The target was a DUF4936 family protein from Massilia, possibly a single domain of it, and the binder was an antibody Fv. All structures were predicted, and every binding outcome was computed from the modelled interface rather than measured.

Target sequence: MFDLYVYYKVRDENADALEMYLRIMQAEVGAATGVYGEIRHRPESKDGLRTWMEIYPGAGEGFEAALKAAVQEAGILPLIEDARHAEVFVEPEPCA

Starting design: VH: EVKLEESGGGLVQPGGSMKLSCVASGFDISEYRMNWVRQSPEKGLEWVAEILTKANGYGTHYAESVKGRFTISRDDSKSSVYLQMNNLRPEDTGIYYCTRKVARLFPYWGQGTLVTVSA VL: DIVLTQSPASLAVSLGQRATISCRASESLLLPDLSLLNWFQQKPGQPPKLLIYSASDLLSGVPARFSGSGSGTDFSLNIHPMEEDDIAMYFCQQSYSQPTTFGGGTKLEIK

In silico complex, binder last:
């Protein structure tokens, strides 16, 4: 089990469309996997680009593959400026 | 600006054939699932066919009412989608729209091309 | 296939008043957080235009006088205040399961 953080840049003119499609995609992934994503933005835009963050808490085995397939099926990649960047975080192990 | 322009409709007799074309501009068609939806006075709006991207193996899906008679295809290098319609019936009469699908939504539609199947 | 039943088939509303159009689905359209029911407007000689997605979310650029409500199987489109520009056909559409299906439409006119 881990938390998955995915970030990328979005042009201001694509923000409304991407949010619409992304929320639907996240709902589909949530229904299929039990992992419901969230969306965050940096507060500022620079040169018409804003950093977005998707947050998937409590992901399990196979989640990254399911998310990759859902992103491809939804057709949202043309609305982001670059690649999706993923970072994996795990909970600290409790003392045994 | 996203634009979809259909062509190839007209009058055809029952049992005949017709091929519709849809030319896309303002986006890279190769990254999107493309669909045909038709509209008639009797049946209203009806989804007809879908073609997937290269990444999804160019898979196709058809409404039961057209399976075996219609073939959807694409040529990404020409930014085009096609609908080959064979063994046409009067109930295939309608306006045929080319649509782009994004995340289960159909936000972009062409102006449509009229197909009339009549003796 | 999921059947969408719209009512009424035809509706005449005075300028400035409220128009209400109903759509009922034969099965629930609910994913846990979203009902996958959309609304389209179609003016004569034009293709359908998406207005509302996921039951209640307005597309960018759609006037605030349009609103959608409902969940699961029962949905409504409201227009208040009614304007001349709103004379059109209105269709609900489900994107919950394949094949996507449409309601029979509601013709909206000025009384």

Binder residues carry H: (heavy) or L: (light) and are numbered sequentially along each chain. Unprefixed residues belong to the target.

The starting design, the first reference, lay across a helix running from Asp16 to Ala31. In CDR-H3, H:Leu105 covered Met20, Tyr21 and Ile24, while H:Val102, H:Ala103 and H:Pro107 gathered around Tyr21 and H:Arg104 formed a salt bridge with Glu28. The light chain followed the same helix and reached the loop residue Tyr36. On a second helical stretch, H:Arg33 paired with Glu73, H:Ala103 made a backbone hydrogen bond with Ala74, and H:Glu31 and H:Tyr32 rested against Pro78.

## Design 1

The H:F106L variant was predicted to bind the target about as well as the reference. Neither the aromatic ring nor the smaller leucine at this CDR-H3 position made lasting contact with the target, which probably explained the indifference. The reference stayed.

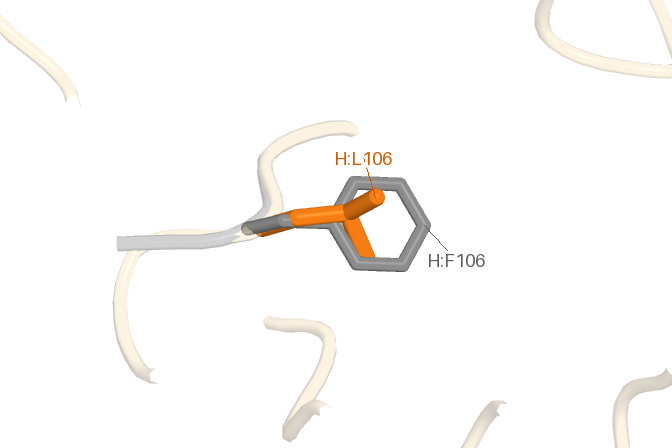
H:F106L, with no target residue near enough to draw; close-ups show old side chains in gray, new ones in orange and target residues in blue. These views use one predicted model apiece and draw its polar contacts as dashes; the text goes by what most predictions agree on, which may be fewer bonds.

## Design 2

L:P32T on the target was a probable improvement. In CDR-L1, proline had reached only Tyr36, whereas threonine kept that contact and added Ala27 and Ala31. Its short, branched side chain seemed to suit the shallow surface left by these alanines. This became the reference.

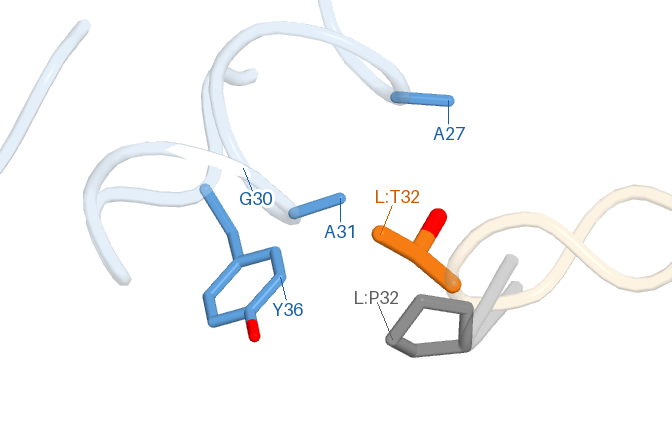
L:P32T with Ala27, Gly30, Ala31 and Tyr36.

## Design 3

Introducing L:L31E, L:L34P and L:S54D sharply lowered predicted affinity. The CDR-L1 leucines had covered the helix, L:Leu31 at Ala27, Glu28 and Ala31, and L:Leu34 at Ile24 and Ala27. L:Ser54 in CDR-L2 had grazed Ile24. The variant could not be placed reliably. Lost hydrophobic cover and new negative charge near Glu28 were plausible causes, though not separable.

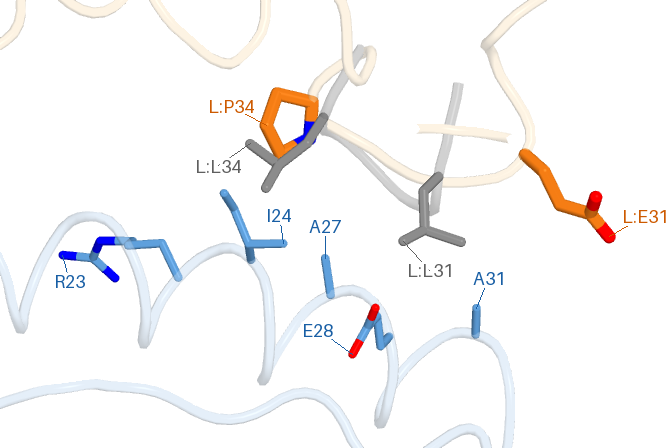
L:L31E and L:L34P laid onto the earlier design's pose, with Arg23, Ile24, Ala27, Glu28 and Ala31.

## Design 4

The variant with H:F106L, L:S35D and L:L59V was predicted to bind better. Position H:106 and the CDR-L1 position L:35 stayed clear of the target, and shortening L:Leu59 to valine in CDR-L2 left only a glancing contact with Met20. These contacts did not explain the gain. All three swaps entered the reference.

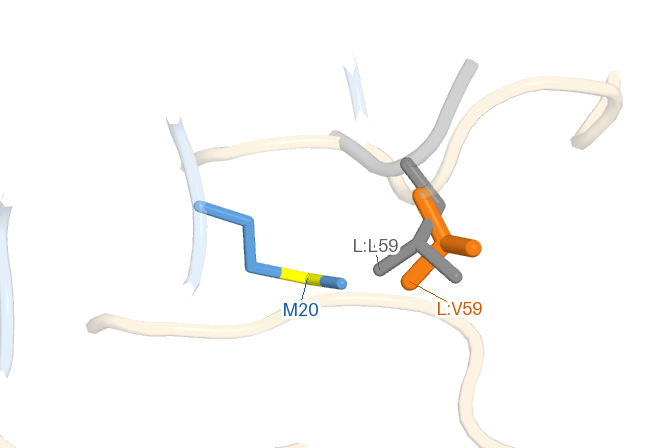
L:L59V beside Met20.

## Design 5

L:T32L was a probable impairment. Leucine met the same residues as threonine did in the current reference: Ala27, Gly30, Ala31 and Tyr36. The extra bulk bought no new partner, and the shallow site may have preferred threonine's shape or hydroxyl. Threonine was kept.

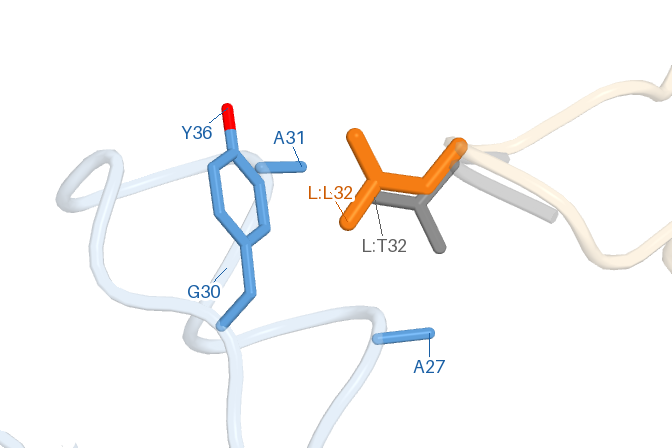
L:T32L with Ala27, Gly30, Ala31 and Tyr36.

## Design 6

Introducing H:R33L, H:A103R and H:L105S greatly lowered predicted affinity, and no dependable binding arrangement emerged. Leucine in CDR-H1 could not supply arginine's salt bridge to Glu73. In CDR-H3, a long, charged side chain replaced the alanine against Tyr21 and Ile24, and serine removed the hydrophobic cover over Met20, Tyr21 and Ile24. Any of these could have contributed.

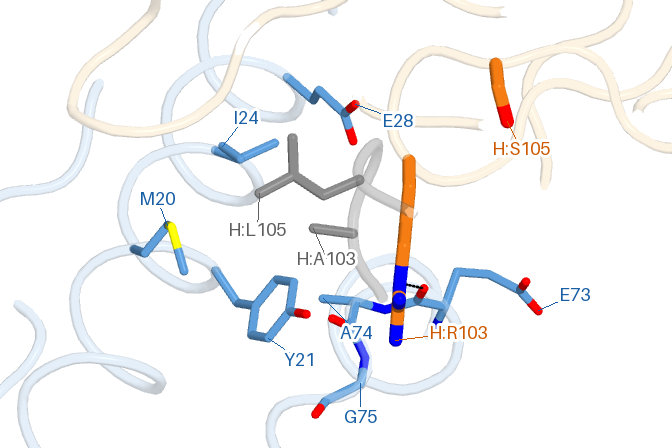
H:A103R and H:L105S with Met20, Tyr21, Ile24, Glu28, Glu73, Ala74 and Gly75.

## Design 7

The variant with H:R33K, H:N56H and H:L105F was predicted to bind much worse. Lysine kept the Glu73 salt bridge but lost the hydrogen bond to its backbone. In CDR-H2, histidine met Gln72, where asparagine had brushed Glu73.

Phenylalanine retained leucine's partners, but H:Ala103 lost Ile24, H:Pro107 lost Tyr21 and L:Leu31 lost Ala31, while L:Leu34 gained Arg23. The ring may have nudged its neighbours out of place, though it was not tested alone.

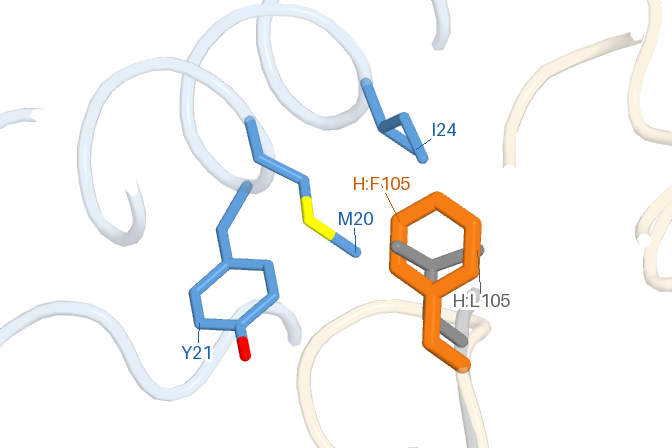
H:L105F with Met20, Tyr21 and Ile24.

## Design 8

H:R33K with L:T32P was a probable impairment. Lysine preserved all of arginine's interactions with Glu73 this time. Proline again reached only Tyr36, giving up Ala27, Gly30 and Ala31, and L:Leu31 also lost Ala31, although L:Asp33 picked up Tyr36. Given design 2, proline was the likelier cause.

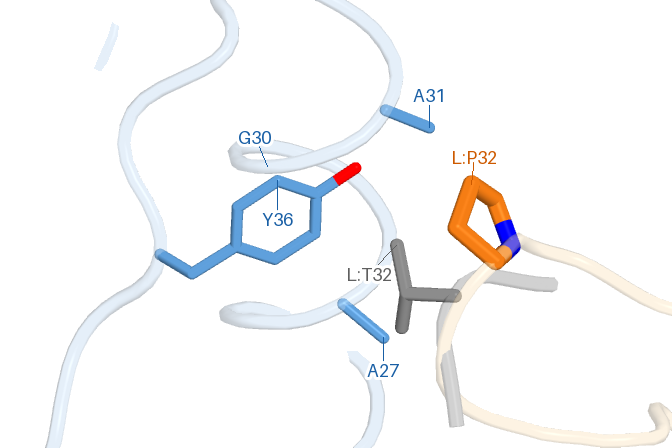
L:T32P with Ala27, Gly30, Ala31 and Tyr36.

## Design 9

Introducing H:A103L and L:T32S lowered predicted affinity steeply, leaving the binder's placement uncertain. H:Ala103 had fitted against Tyr21 and Ile24 with its backbone bonded to Ala74, a spot that leucine may have crowded. Serine kept threonine's hydroxyl but lacked its methyl group, offering less surface to the Ala27 patch. The two effects could not be separated.

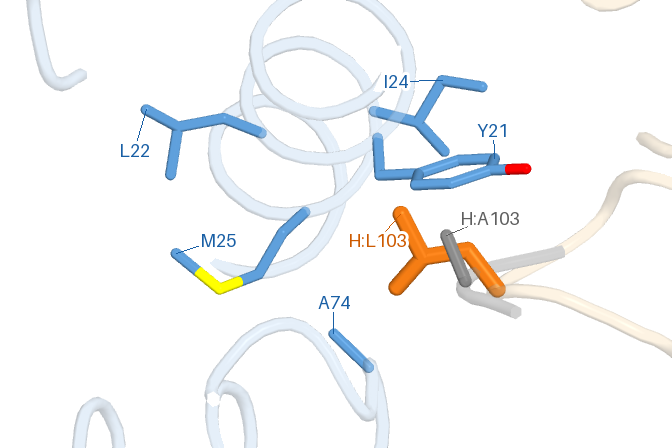
H:A103L with Tyr21, Leu22, Ile24, Met25 and Ala74.

## Design 10

The H:A55V variant was predicted to bind about as well. This CDR-H2 alanine had rested against Gln72, which valine only skimmed. Elsewhere, L:Thr32 traded its Ala31 contact for a hydrogen bond to the Ala27 backbone. The position seemed tolerant of a little added bulk, and the reference stood.

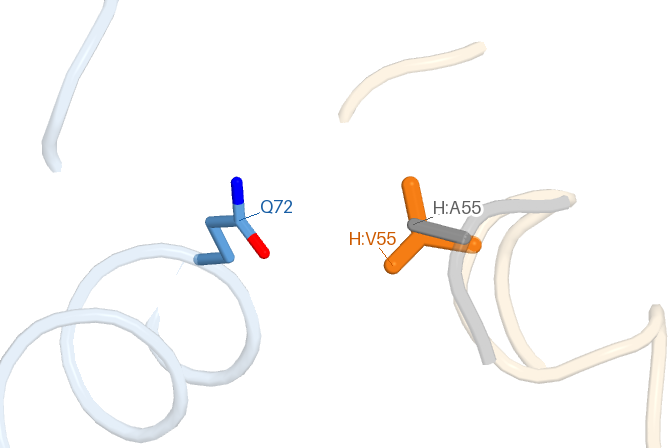
H:A55V beside Gln72.

## Design 11

H:R104L with H:L105F and L:L31A was a probable severe impairment, and no trustworthy complex was obtained. Leucine could not replace the salt bridge from H:Arg104 to Glu28. Phenylalanine again enlarged the side chain over Met20, Tyr21 and Ile24, and alanine shortened the one spanning Ala27, Glu28 and Ala31. All three altered the grip on one helix, so none could be singled out.

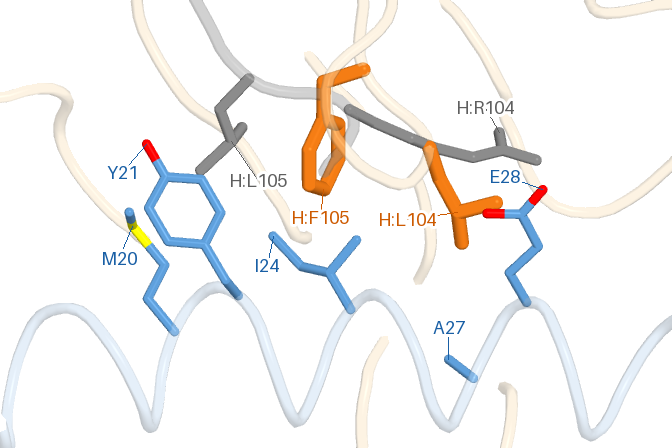
H:R104L and H:L105F with Met20, Tyr21, Ile24, Ala27 and Glu28.

## Design 12

Introducing H:E31L and H:A103I lowered predicted affinity. Isoleucine kept Tyr21 and Ile24 and reached Met25, but it touched Ala74 without alanine's backbone hydrogen bond. In CDR-H1, the new leucine and H:Tyr32 both slipped from Pro78, while L:Thr32 again exchanged Ala31 for a bond to Ala27. Bulk at H:103 may have held the backbones apart, costing more than the added contact returned.

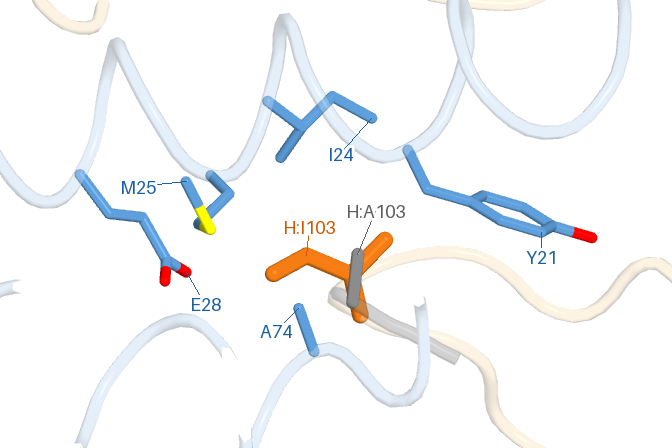
H:A103I with Tyr21, Ile24, Met25, Glu28 and Ala74.

## Design 13

The H:L105Y variant was predicted to bind far worse. Leucine had nestled among Met20, Tyr21 and Ile24, and tyrosine alone was enough to leave the binder without a reliable position. Together with the serine and phenylalanine variants, this suggested a site suited to a medium-sized aliphatic side chain.

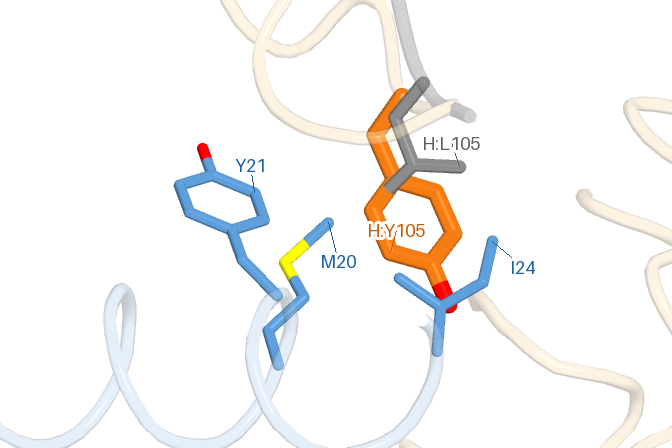
H:L105Y with Met20, Tyr21 and Ile24.

## Design 14

H:E31K with L:T32G and L:T100S was a probable impairment. Lysine kept the Pro78 contact despite the reversed charge, and L:100 in CDR-L3 stayed away from the target. Glycine gave up threonine's patch apart from a faint contact with Tyr36, and H:Ala103 lost Ile24. The missing side chain at L:32 was the most plausible cause.

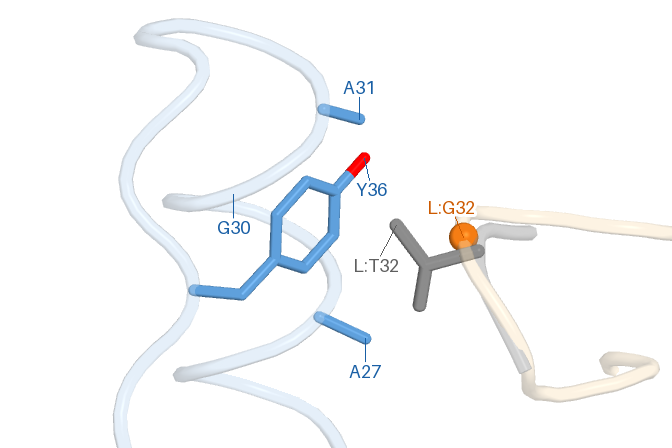
L:T32G with Ala27, Gly30, Ala31 and Tyr36.

## Design 15

Introducing H:N56K and L:L34W cut predicted affinity heavily, and the modelled placement became unreliable. H:Asn56 had been marginal to Glu73, whereas L:Leu34 had sat directly on Ile24 and Ala27. Tryptophan may have been too large there, although lysine could not be ruled out.

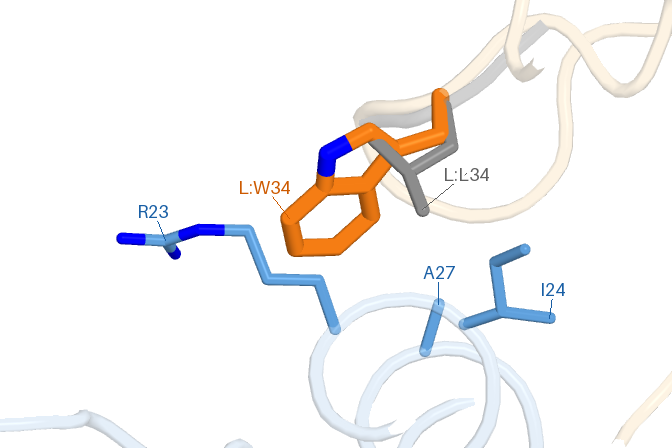
L:L34W laid onto the earlier design's pose, with Arg23, Ile24 and Ala27.

## Design 16

The variant with H:N56G and L:P99A was predicted to bind better. Where asparagine had only brushed Glu73, glycine hydrogen-bonded to it through the backbone. H:Thr53 also came against Glu73 and bonded to it, while H:Arg33 lost its salt bridge. L:Thr32 exchanged Ala31 for the Ala27 backbone bond.

Removing the side chain may have let CDR-H2 close around the glutamate. Position L:99 in CDR-L3 made no lasting target contact, but an indirect contribution remained possible. Both swaps entered the reference.

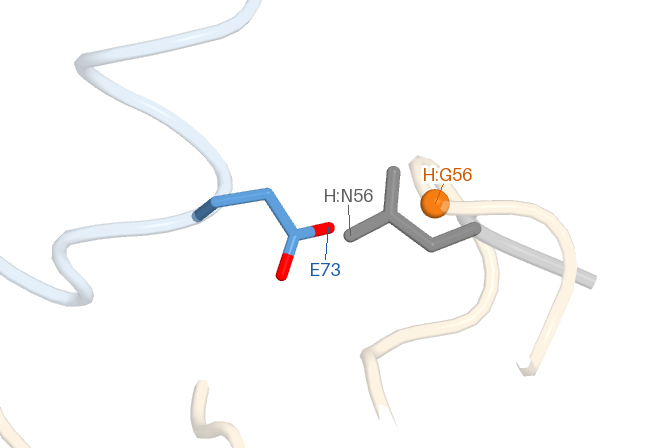
H:N56G beside Glu73.

## Design 17

H:V102F with L:T32G and L:V59L was a probable severe impairment, with no credible placement on the target. Phenylalanine replaced a compact CDR-H3 valine against Tyr21, glycine removed the threonine bonded to Ala27, and leucine restored the original residue near Met20. Designs with that glycine or that leucine had held a position before, so crowding by phenylalanine was a reasonable but unproven explanation.

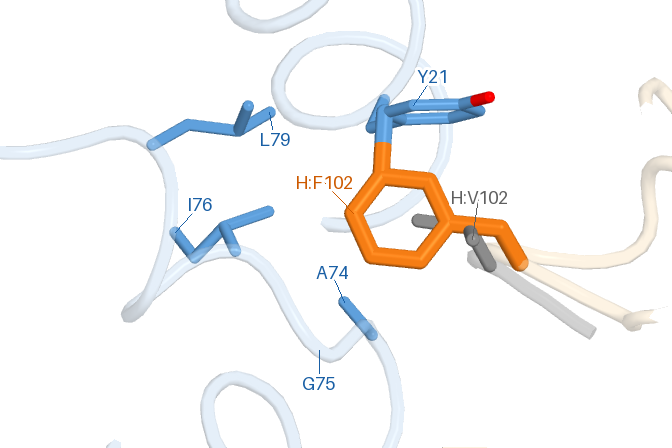
H:V102F with Tyr21, Ala74, Gly75, Ile76 and Leu79.

## The final reference

Design 16 was the best overall, with a confidently modelled interface and far better predicted binding than the start. It carried H:N56G, H:F106L, L:P32T, L:S35D, L:L59V and L:P99A.

Final design: VH: EVKLEESGGGLVQPGGSMKLSCVASGFDISEYRMNWVRQSPEKGLEWVAEILTKAGGYGTHYAESVKGRFTISRDDSKSSVYLQMNNLRPEDTGIYYCTRKVARLLPYWGQGTLVTVSA VL: DIVLTQSPASLAVSLGQRATISCRASESLLLTDLDLLNWFQQKPGQPPKLLIYSASDLVSGVPARFSGSGSGTDFSLNIHPMEEDDIAMYFCQQSYSQATTFGGGTKLEIK

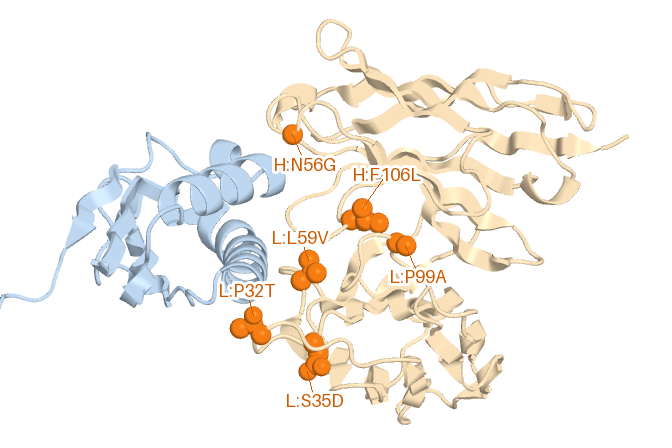
The whole final complex, with the target in pale blue, the binder in pale orange and side chains that differ from the start as orange spheres.

## What the target asked of a binder

The predictions favored compact hydrophobic side chains along the helix from Met20 to Ala31. The clearest preferences were leucine at H:105, over Met20, Tyr21 and Ile24, and threonine at L:32, against Ala27 and Tyr36. Combined swaps also argued, less directly, for keeping H:Val102, L:Leu31 and L:Leu34, and for a small H:Ala103 that let the backbone bond to Ala74.

The target's glutamates were matched by polar partners: H:Arg104 for Glu28, and hydrogen bonds from H:Thr53, H:Gly56 and H:Arg33 for Glu73, where a salt bridge appeared dispensable. H:Glu31 and H:Tyr32 at Pro78, L:Tyr53 at Met20 and L:Ser60 at Asp16 completed the rim, while H:55 and H:106 tolerated conservative swaps.

The predictions disfavored aromatic rings at H:105 and proline or leucine at L:32. Designs that enlarged H:102, H:103 or L:34, or stripped the side chain from L:32, also fared worse, though always alongside other swaps. Across this surface, close fit appeared to matter more than added hydrophobic bulk.